# Antibody Fv variants against ribosomal protein L30

The target is 50S ribosomal protein L30 from Candidatus Woesearchaeota archaeon: MMAKKITKDVSAEIKGLLKEGKLVIGTSSVLKGLRSGRISRVFVSSNCPADVKEDIDNYSKLAGAEIVQLKYPNEELGDMCKKPFSISVLGVSKE

The starting Fv, its heavy chain (HC) and light chain (LC) each numbered sequentially, is: VH: QVQLVQSGAEVKKPGSSVKVSCKASGGTFNSGIIHWVRQAPGQGLEWIGRIILSSGTTNYNQKFKGRATITADKSTSTAYMELSSLRSEDTAVYYCARRDPSFAVDKAYWGQGTLVTVSS VL: QIQLTQSPSSLSASVGDRVTITCSASSSLDYIYWYQQKPGKAPKAWIYYTDILESGVPSRFSGSGSGTDYTLTISSLQPEDFATYYCQQKSSIPGTFGGGTKVEIK

All structures and binding effects here are computed predictions, not experimental measurements.

1. HC Pro101Gly removes a CDR-H3 ring that rests against Asn58 and Tyr59 on a target helix. Predicted binding stays level, and the starting design remains the parent. Glycine only grazes those two residues, which suggests that the proline's packing is worth little.

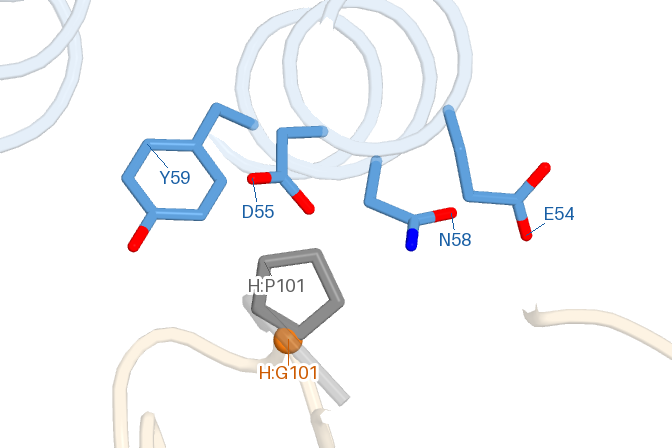
HC Pro101Gly near target Glu54, Asp55, Asn58 and Tyr59, with the old side chain gray, the new one orange and target residues blue. These views use one predicted model apiece and draw its polar contacts as dashes; only those that persist from model to model count as bonds in the text.

2. LC Lys90Arg changes a CDR-L3 lysine that lies against target Asp51 and forms a salt bridge with it. Binding is expected to be comparable, so the parent stays. Arginine keeps the bridge, while HC Arg50 loses its own to the same aspartate. Either cation seems acceptable here.

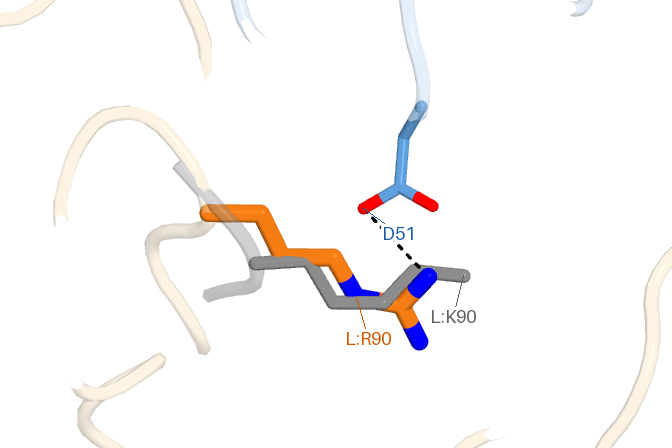
LC Lys90Arg beside target Asp51.

3. HC Pro101Gln + LC Tyr49Asn replaces the proline on target Asn58 and Tyr59, along with a CDR-L2 tyrosine that nestles among target Thr27, Ser28, Leu31, Val52 and Asp55, hydrogen bonding to the last. The mutant ends up a far weaker binder in the prediction and is dropped. It has no reliable docked structure. Losing so well surrounded an aromatic ring is a plausible cause, but the two substitutions cannot be separated.

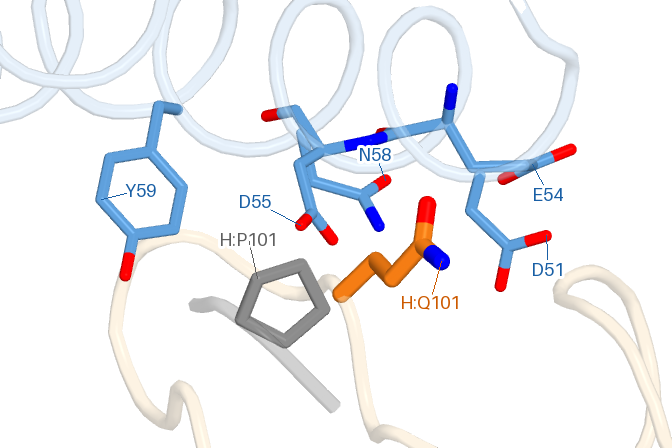
HC Pro101Gln overlaid on the parent's pose, with target Asp51, Glu54, Asp55, Asn58 and Tyr59.

4. HC Pro101Phe + LC Tyr31Phe alters the same proline and a CDR-L1 tyrosine that leans on target Val52. Predicted binding rises, and this mutant becomes the parent. HC Phe101 covers target Asp55 as well as Asn58 and Tyr59, while LC Phe31 stays on Val52. HC Ser31 gains a hydrogen bond to target Asn58, though HC Ile33 leaves target Ala50 and LC Lys90 loses its salt bridge. Broader coverage of the helix may be responsible, but this pair does not isolate it.

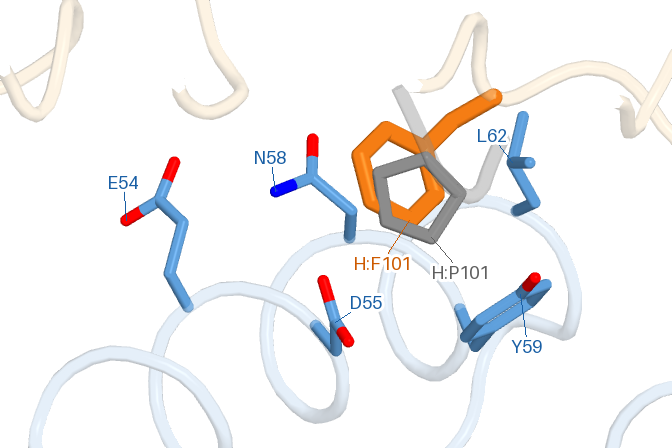
HC Pro101Phe with target Glu54, Asp55, Asn58, Tyr59 and Leu62.

5. HC Ile33Phe + HC Ser102Leu enlarges a CDR-H1 isoleucine seated against target Asp51 and Glu54, and a CDR-H3 serine just within reach of target Leu62. Binding is expected to be much poorer, and neither is kept. The complex cannot be modelled with confidence. Crowding is a reasonable guess, and either side chain could cause it.

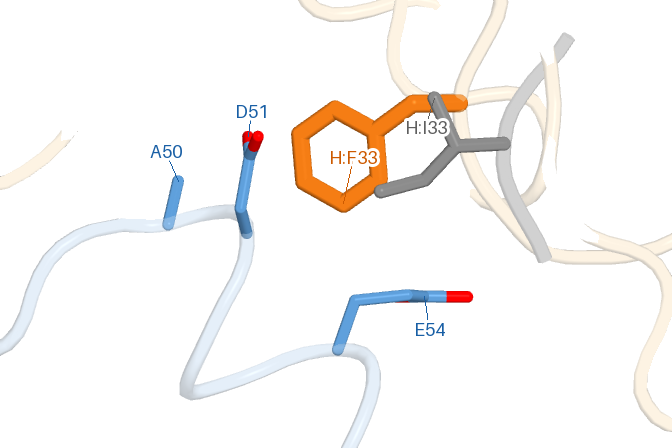
HC Ile33Phe with target Ala50, Asp51 and Glu54.

6. HC Ile52Asn puts an amide in place of a CDR-H2 isoleucine that packs against target Glu54. The swap gives a far weaker predicted binder and is discarded. Asparagine hardly reaches the glutamate, and HC Asp106 stops packing against target Arg35. The isoleucine probably offers the glutamate's methylenes a nonpolar surface, although these small contact changes only partly explain so large a drop.

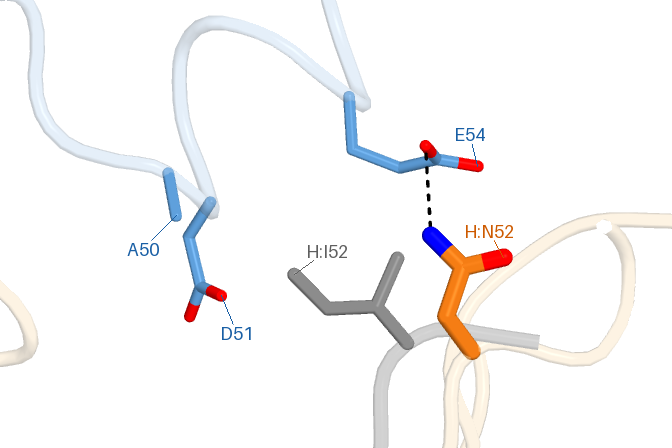
HC Ile52Asn near target Ala50, Asp51 and Glu54.

7. LC Lys90Gln neutralizes the CDR-L3 lysine, which in this parent only brushes target Asp51. Computed binding drops sharply, so lysine stays. There is no trustworthy pose to inspect. Since arginine is tolerated and glutamine is not, positive charge near the aspartate appears to matter even when the model shows no direct salt bridge.

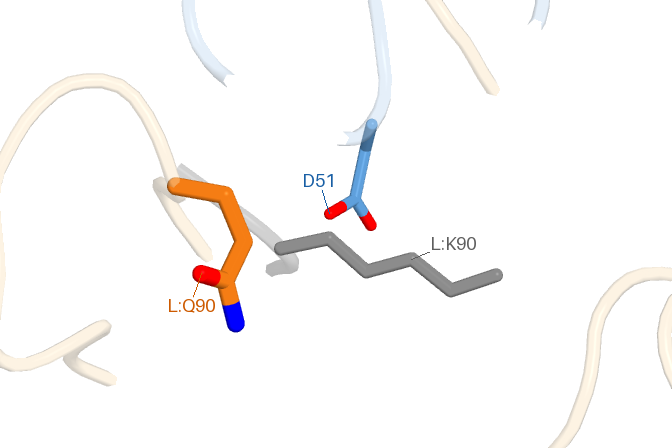
LC Lys90Gln beside target Asp51.

8. HC Phe101Gly strips away the ring lying across target Asp55, Asn58 and Tyr59. Binding is predicted to be poorer, and the parent stands. Glycine keeps only a glancing contact with Asn58, and both the HC Ser31 hydrogen bond and the HC Asp106 packing against target Arg35 go. HC Ile33 regains target Ala50 and LC Lys90 its salt bridge, evidently without compensating. This single substitution supports a real contribution from the ring in mutant 4.

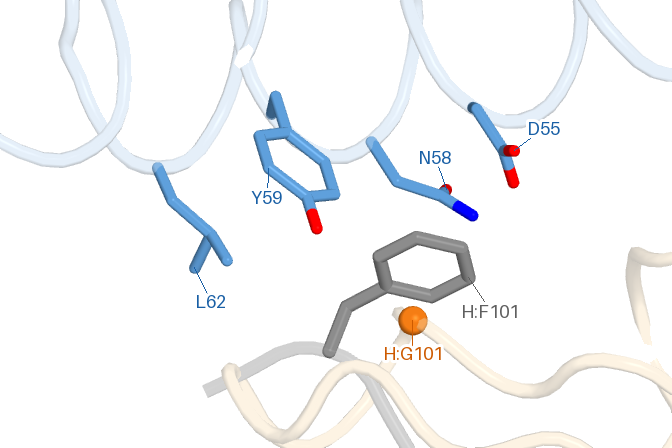
HC Phe101Gly with target Asp55, Asn58, Tyr59 and Leu62.

9. LC Tyr48Phe takes the hydroxyl off a framework tyrosine that hydrogen bonds to target Arg35. The Fv ends up a stronger predicted binder and becomes the parent. Phenylalanine only skims target Arg35 and Tyr59, and HC Asp106 loses its packing against that arginine, so the contacts do not explain the gain. Possibly the hydroxyl costs more to desolvate than its bond repays.

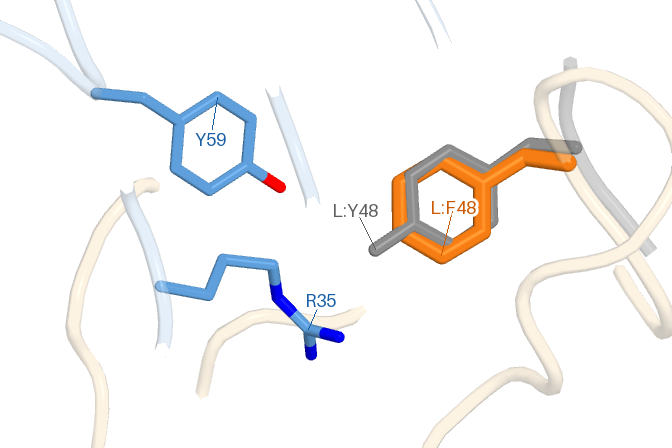
LC Tyr48Phe near target Arg35 and Tyr59.

10. LC Phe31Tyr returns a hydroxyl to the CDR-L1 ring, which now sits against target Thr27 and Val52. Modelled binding holds level, and phenylalanine is retained. Tyrosine keeps the Val52 contact but not the one to Thr27. Either ring seems to serve, pointing again to HC Phe101 as the likelier source of the gain in mutant 4.

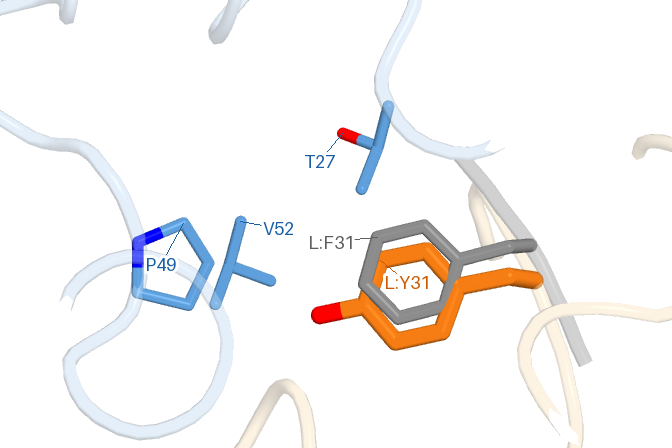
LC Phe31Tyr with target Thr27, Pro49 and Val52.

11. HC Ser54Ala removes a CDR-H2 hydroxyl that hydrogen bonds to target Glu54. Binding is expected to be comparable, leaving the parent unchanged. Alanine makes no lasting contact, HC Ile52 eases off the glutamate, and LC Lys90 settles against target Asp51. The serine's bond looks dispensable, perhaps because water can replace it.

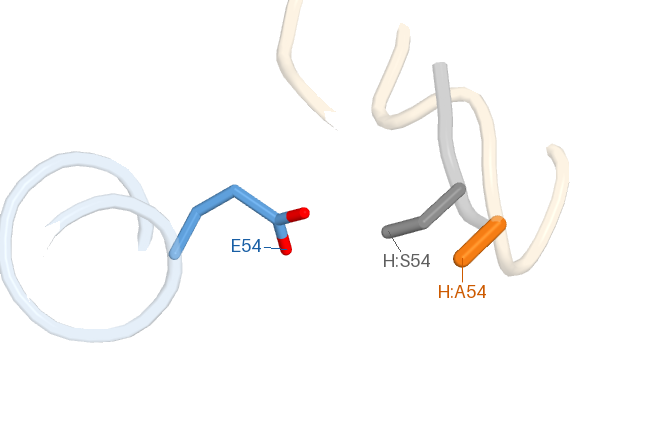
HC Ser54Ala beside target Glu54.

12. LC Asp30Glu lengthens a CDR-L1 acid that scarcely reaches Ser86 and Ser88 in a target loop. With this swap the Fv is predicted to bind more strongly, and it is the new parent. Glutamate lies along target Ser86, Ile87 and Ser88, hydrogen bonding to both the backbone and side chain of Ser88. Elsewhere, LC Lys90 gains packing and a salt bridge with target Asp51, LC Ser91 meets target Pro49, and HC Ser54 loses its hydrogen bond. The charge is unchanged, so the extra methylene's reach is the likely reason.

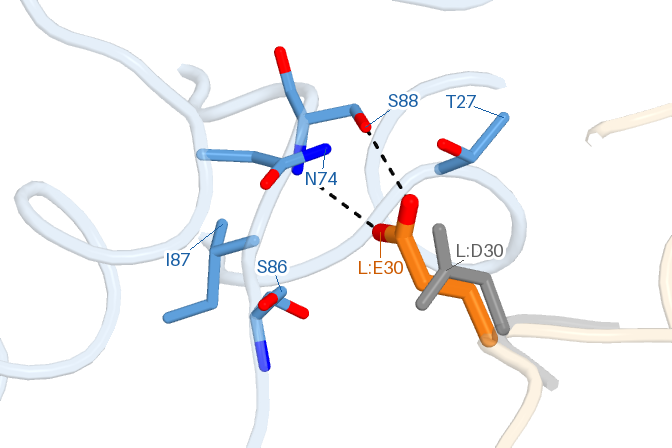
LC Asp30Glu with target Thr27, Asn74, Ser86, Ile87 and Ser88.

13. HC Phe101Met + LC Ile52Thr replaces the ring on target Asp55, Asn58 and Tyr59, and a CDR-L2 isoleucine resting on target Ser28 and Lys32. Predicted binding falls steeply, and the pair is set aside. Methionine misses Tyr59, while threonine trades the isoleucine's packing for a hydrogen bond to Ser28. HC Arg99 gains a salt bridge to target Asp55. The new polar contacts apparently cannot repay the lost packing, though each substitution's share is unknown.

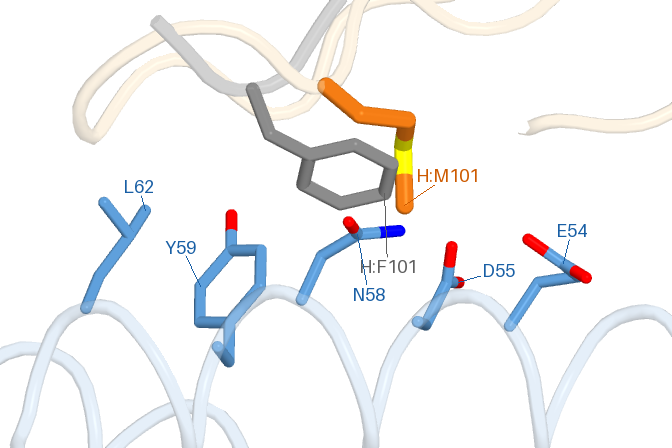
HC Phe101Met with target Glu54, Asp55, Asn58, Tyr59 and Leu62.

14. LC Gly95Asn adds a side chain at a CDR-L3 position with no persistent target contact. Binding is computed to be much the same, so glycine stays. Asparagine just brushes target Asp51, and LC Ser91 slips off target Pro49. There seems to be room for the amide but little for it to do.

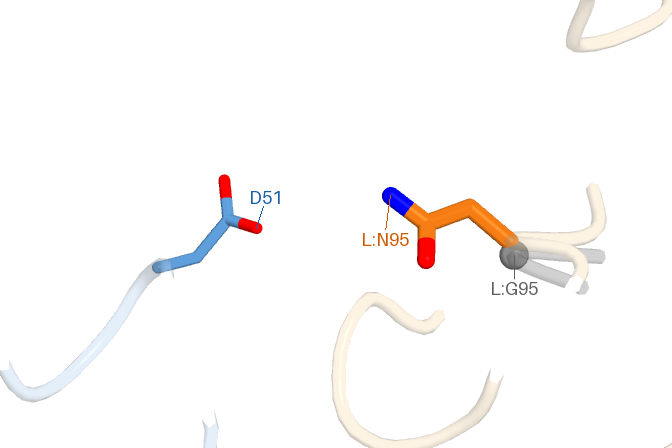
LC Gly95Asn near target Asp51.

15. LC Glu30His exchanges the glutamate that runs along target Ser86 to Ser88 and hydrogen bonds to Ser88. The result is a weaker predicted binder, which is not kept. Histidine packs against and hydrogen bonds to Ser86 alone. Contacts shift elsewhere too: HC Ser54 regains its bond to target Glu54, but HC His35 loses its bond to target Asp51, LC Phe31 leaves target Val52, and HC Phe101 trades target Asp55 for Leu62. Like aspartate, histidine seems unable to hold the loop at Ser88.

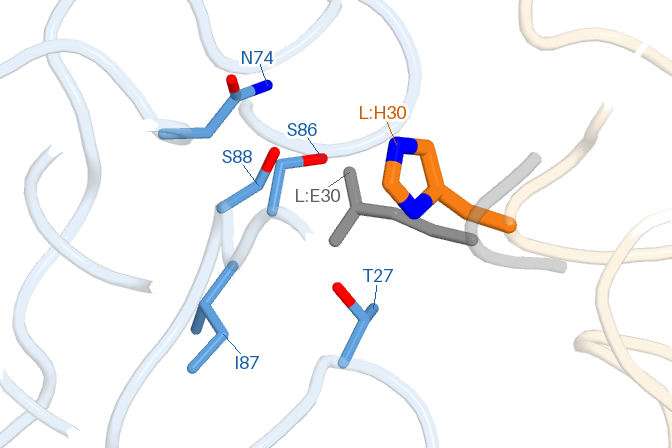
LC Glu30His with target Thr27, Asn74, Ser86, Ile87 and Ser88.

16. HC Ile52Asp + HC Phe101Val changes the CDR-H2 isoleucine, now only lightly touching target Ala50 and Glu54, and the ring spanning target Asp55, Asn58 and Tyr59. Binding is expected to be far poorer, and the parent is retained. Aspartate finds no stable contact, valine misses Asp55, and LC Lys90 and LC Ser91 lose their packing. An acid near target Glu54 may be repelled, and asparagine also fares badly there, but the smaller valine could share the blame.

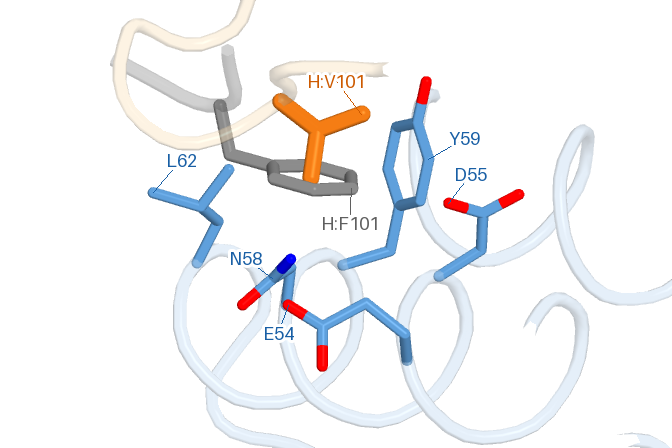
HC Phe101Val with target Glu54, Asp55, Asn58, Tyr59 and Leu62.

17. HC Gly32Asn + HC Phe101Pro alters a CDR-H1 glycine whose backbone hydrogen bonds to target Glu54, and puts proline back in place of the same CDR-H3 ring. The Fv comes out a weaker binder in the model, so neither is carried forward. The backbone bond survives, but proline packs against only target Asn58. HC Arg99 gains a salt bridge to target Asp55, while LC Lys90 and LC Ser91 lose their packing. Loss of the aromatic ring would fit mutant 8, though a cost from asparagine is not excluded.

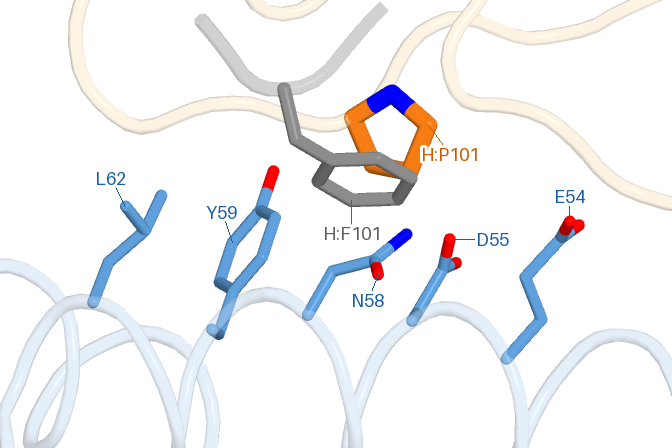
HC Phe101Pro with target Glu54, Asp55, Asn58, Tyr59 and Leu62.

18. HC Ser31Arg replaces a CDR-H1 serine in marginal contact with target Glu54 and Asn58. Predicted binding stays level, and serine is kept. Arginine hydrogen bonds to Asn58 but brings its positive charge close to target Lys61, and the two effects may cancel.

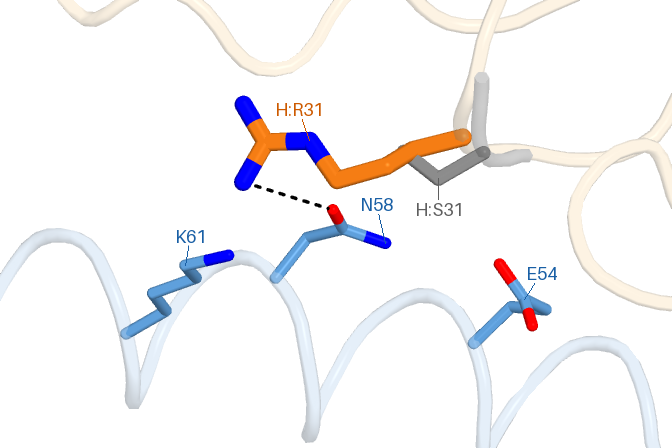
HC Ser31Arg near target Glu54, Asn58 and Lys61.

The best design overall is mutant 12, which carries HC Pro101Phe + LC Asp30Glu + LC Tyr31Phe + LC Tyr48Phe. Its interface is confidently modelled, and it is predicted to bind far better than the starting Fv.

Its sequence is: VH: QVQLVQSGAEVKKPGSSVKVSCKASGGTFNSGIIHWVRQAPGQGLEWIGRIILSSGTTNYNQKFKGRATITADKSTSTAYMELSSLRSEDTAVYYCARRDFSFAVDKAYWGQGTLVTVSS VL: QIQLTQSPSSLSASVGDRVTITCSASSSLEFIYWYQQKPGKAPKAWIFYTDILESGVPSRFSGSGSGTDYTLTISSLQPEDFATYYCQQKSSIPGTFGGGTKVEIK

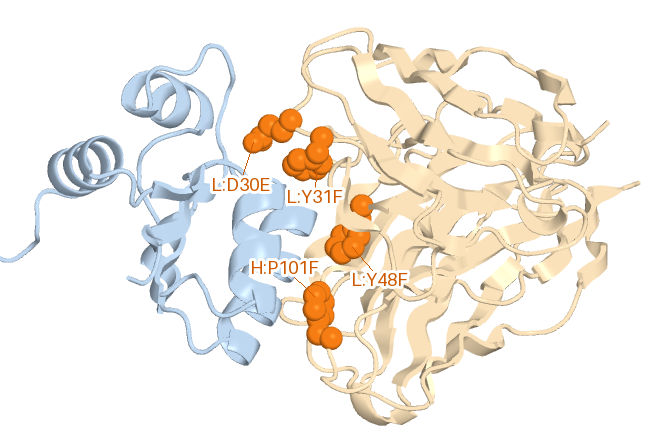
The whole final complex, with the target pale blue, the binder pale orange and side chains that differ from the start as orange spheres.

Against this target, the predictions favor a broad aromatic side chain at HC 101, where phenylalanine covers target Asp55, Asn58 and Tyr59, and a glutamate at LC 30 long enough to hydrogen bond to target Ser88. They also favor a positive charge at LC 90 near target Asp51, nonpolar isoleucine at HC 52, and phenylalanine over tyrosine at LC 48. Either of those rings suits LC 31.

The rest of the modelled interface is not probed by single substitutions. HC His35 and HC Arg50 converge on target Asp51, with HC Ile33 packed alongside and the HC Gly32 backbone bonded to target Glu54. HC Asp106 and LC Asp51 pair with target Arg35 and Lys32, respectively, while LC Tyr49 and LC Ile52 cover the helix around target Ser28.

The predictions argue against neutralizing LC 90, making HC 52 polar, or giving up the ring at HC 101 or the glutamate at LC 30. On the evidence of paired substitutions only, they also disfavor small polar residues at LC 49 and LC 52, and added bulk at HC 33 and HC 102. The changes tried at HC 31, HC 54 and LC 95 make little predicted difference, and a hydrogen bond gained or lost is, by itself, a poor guide to the outcome.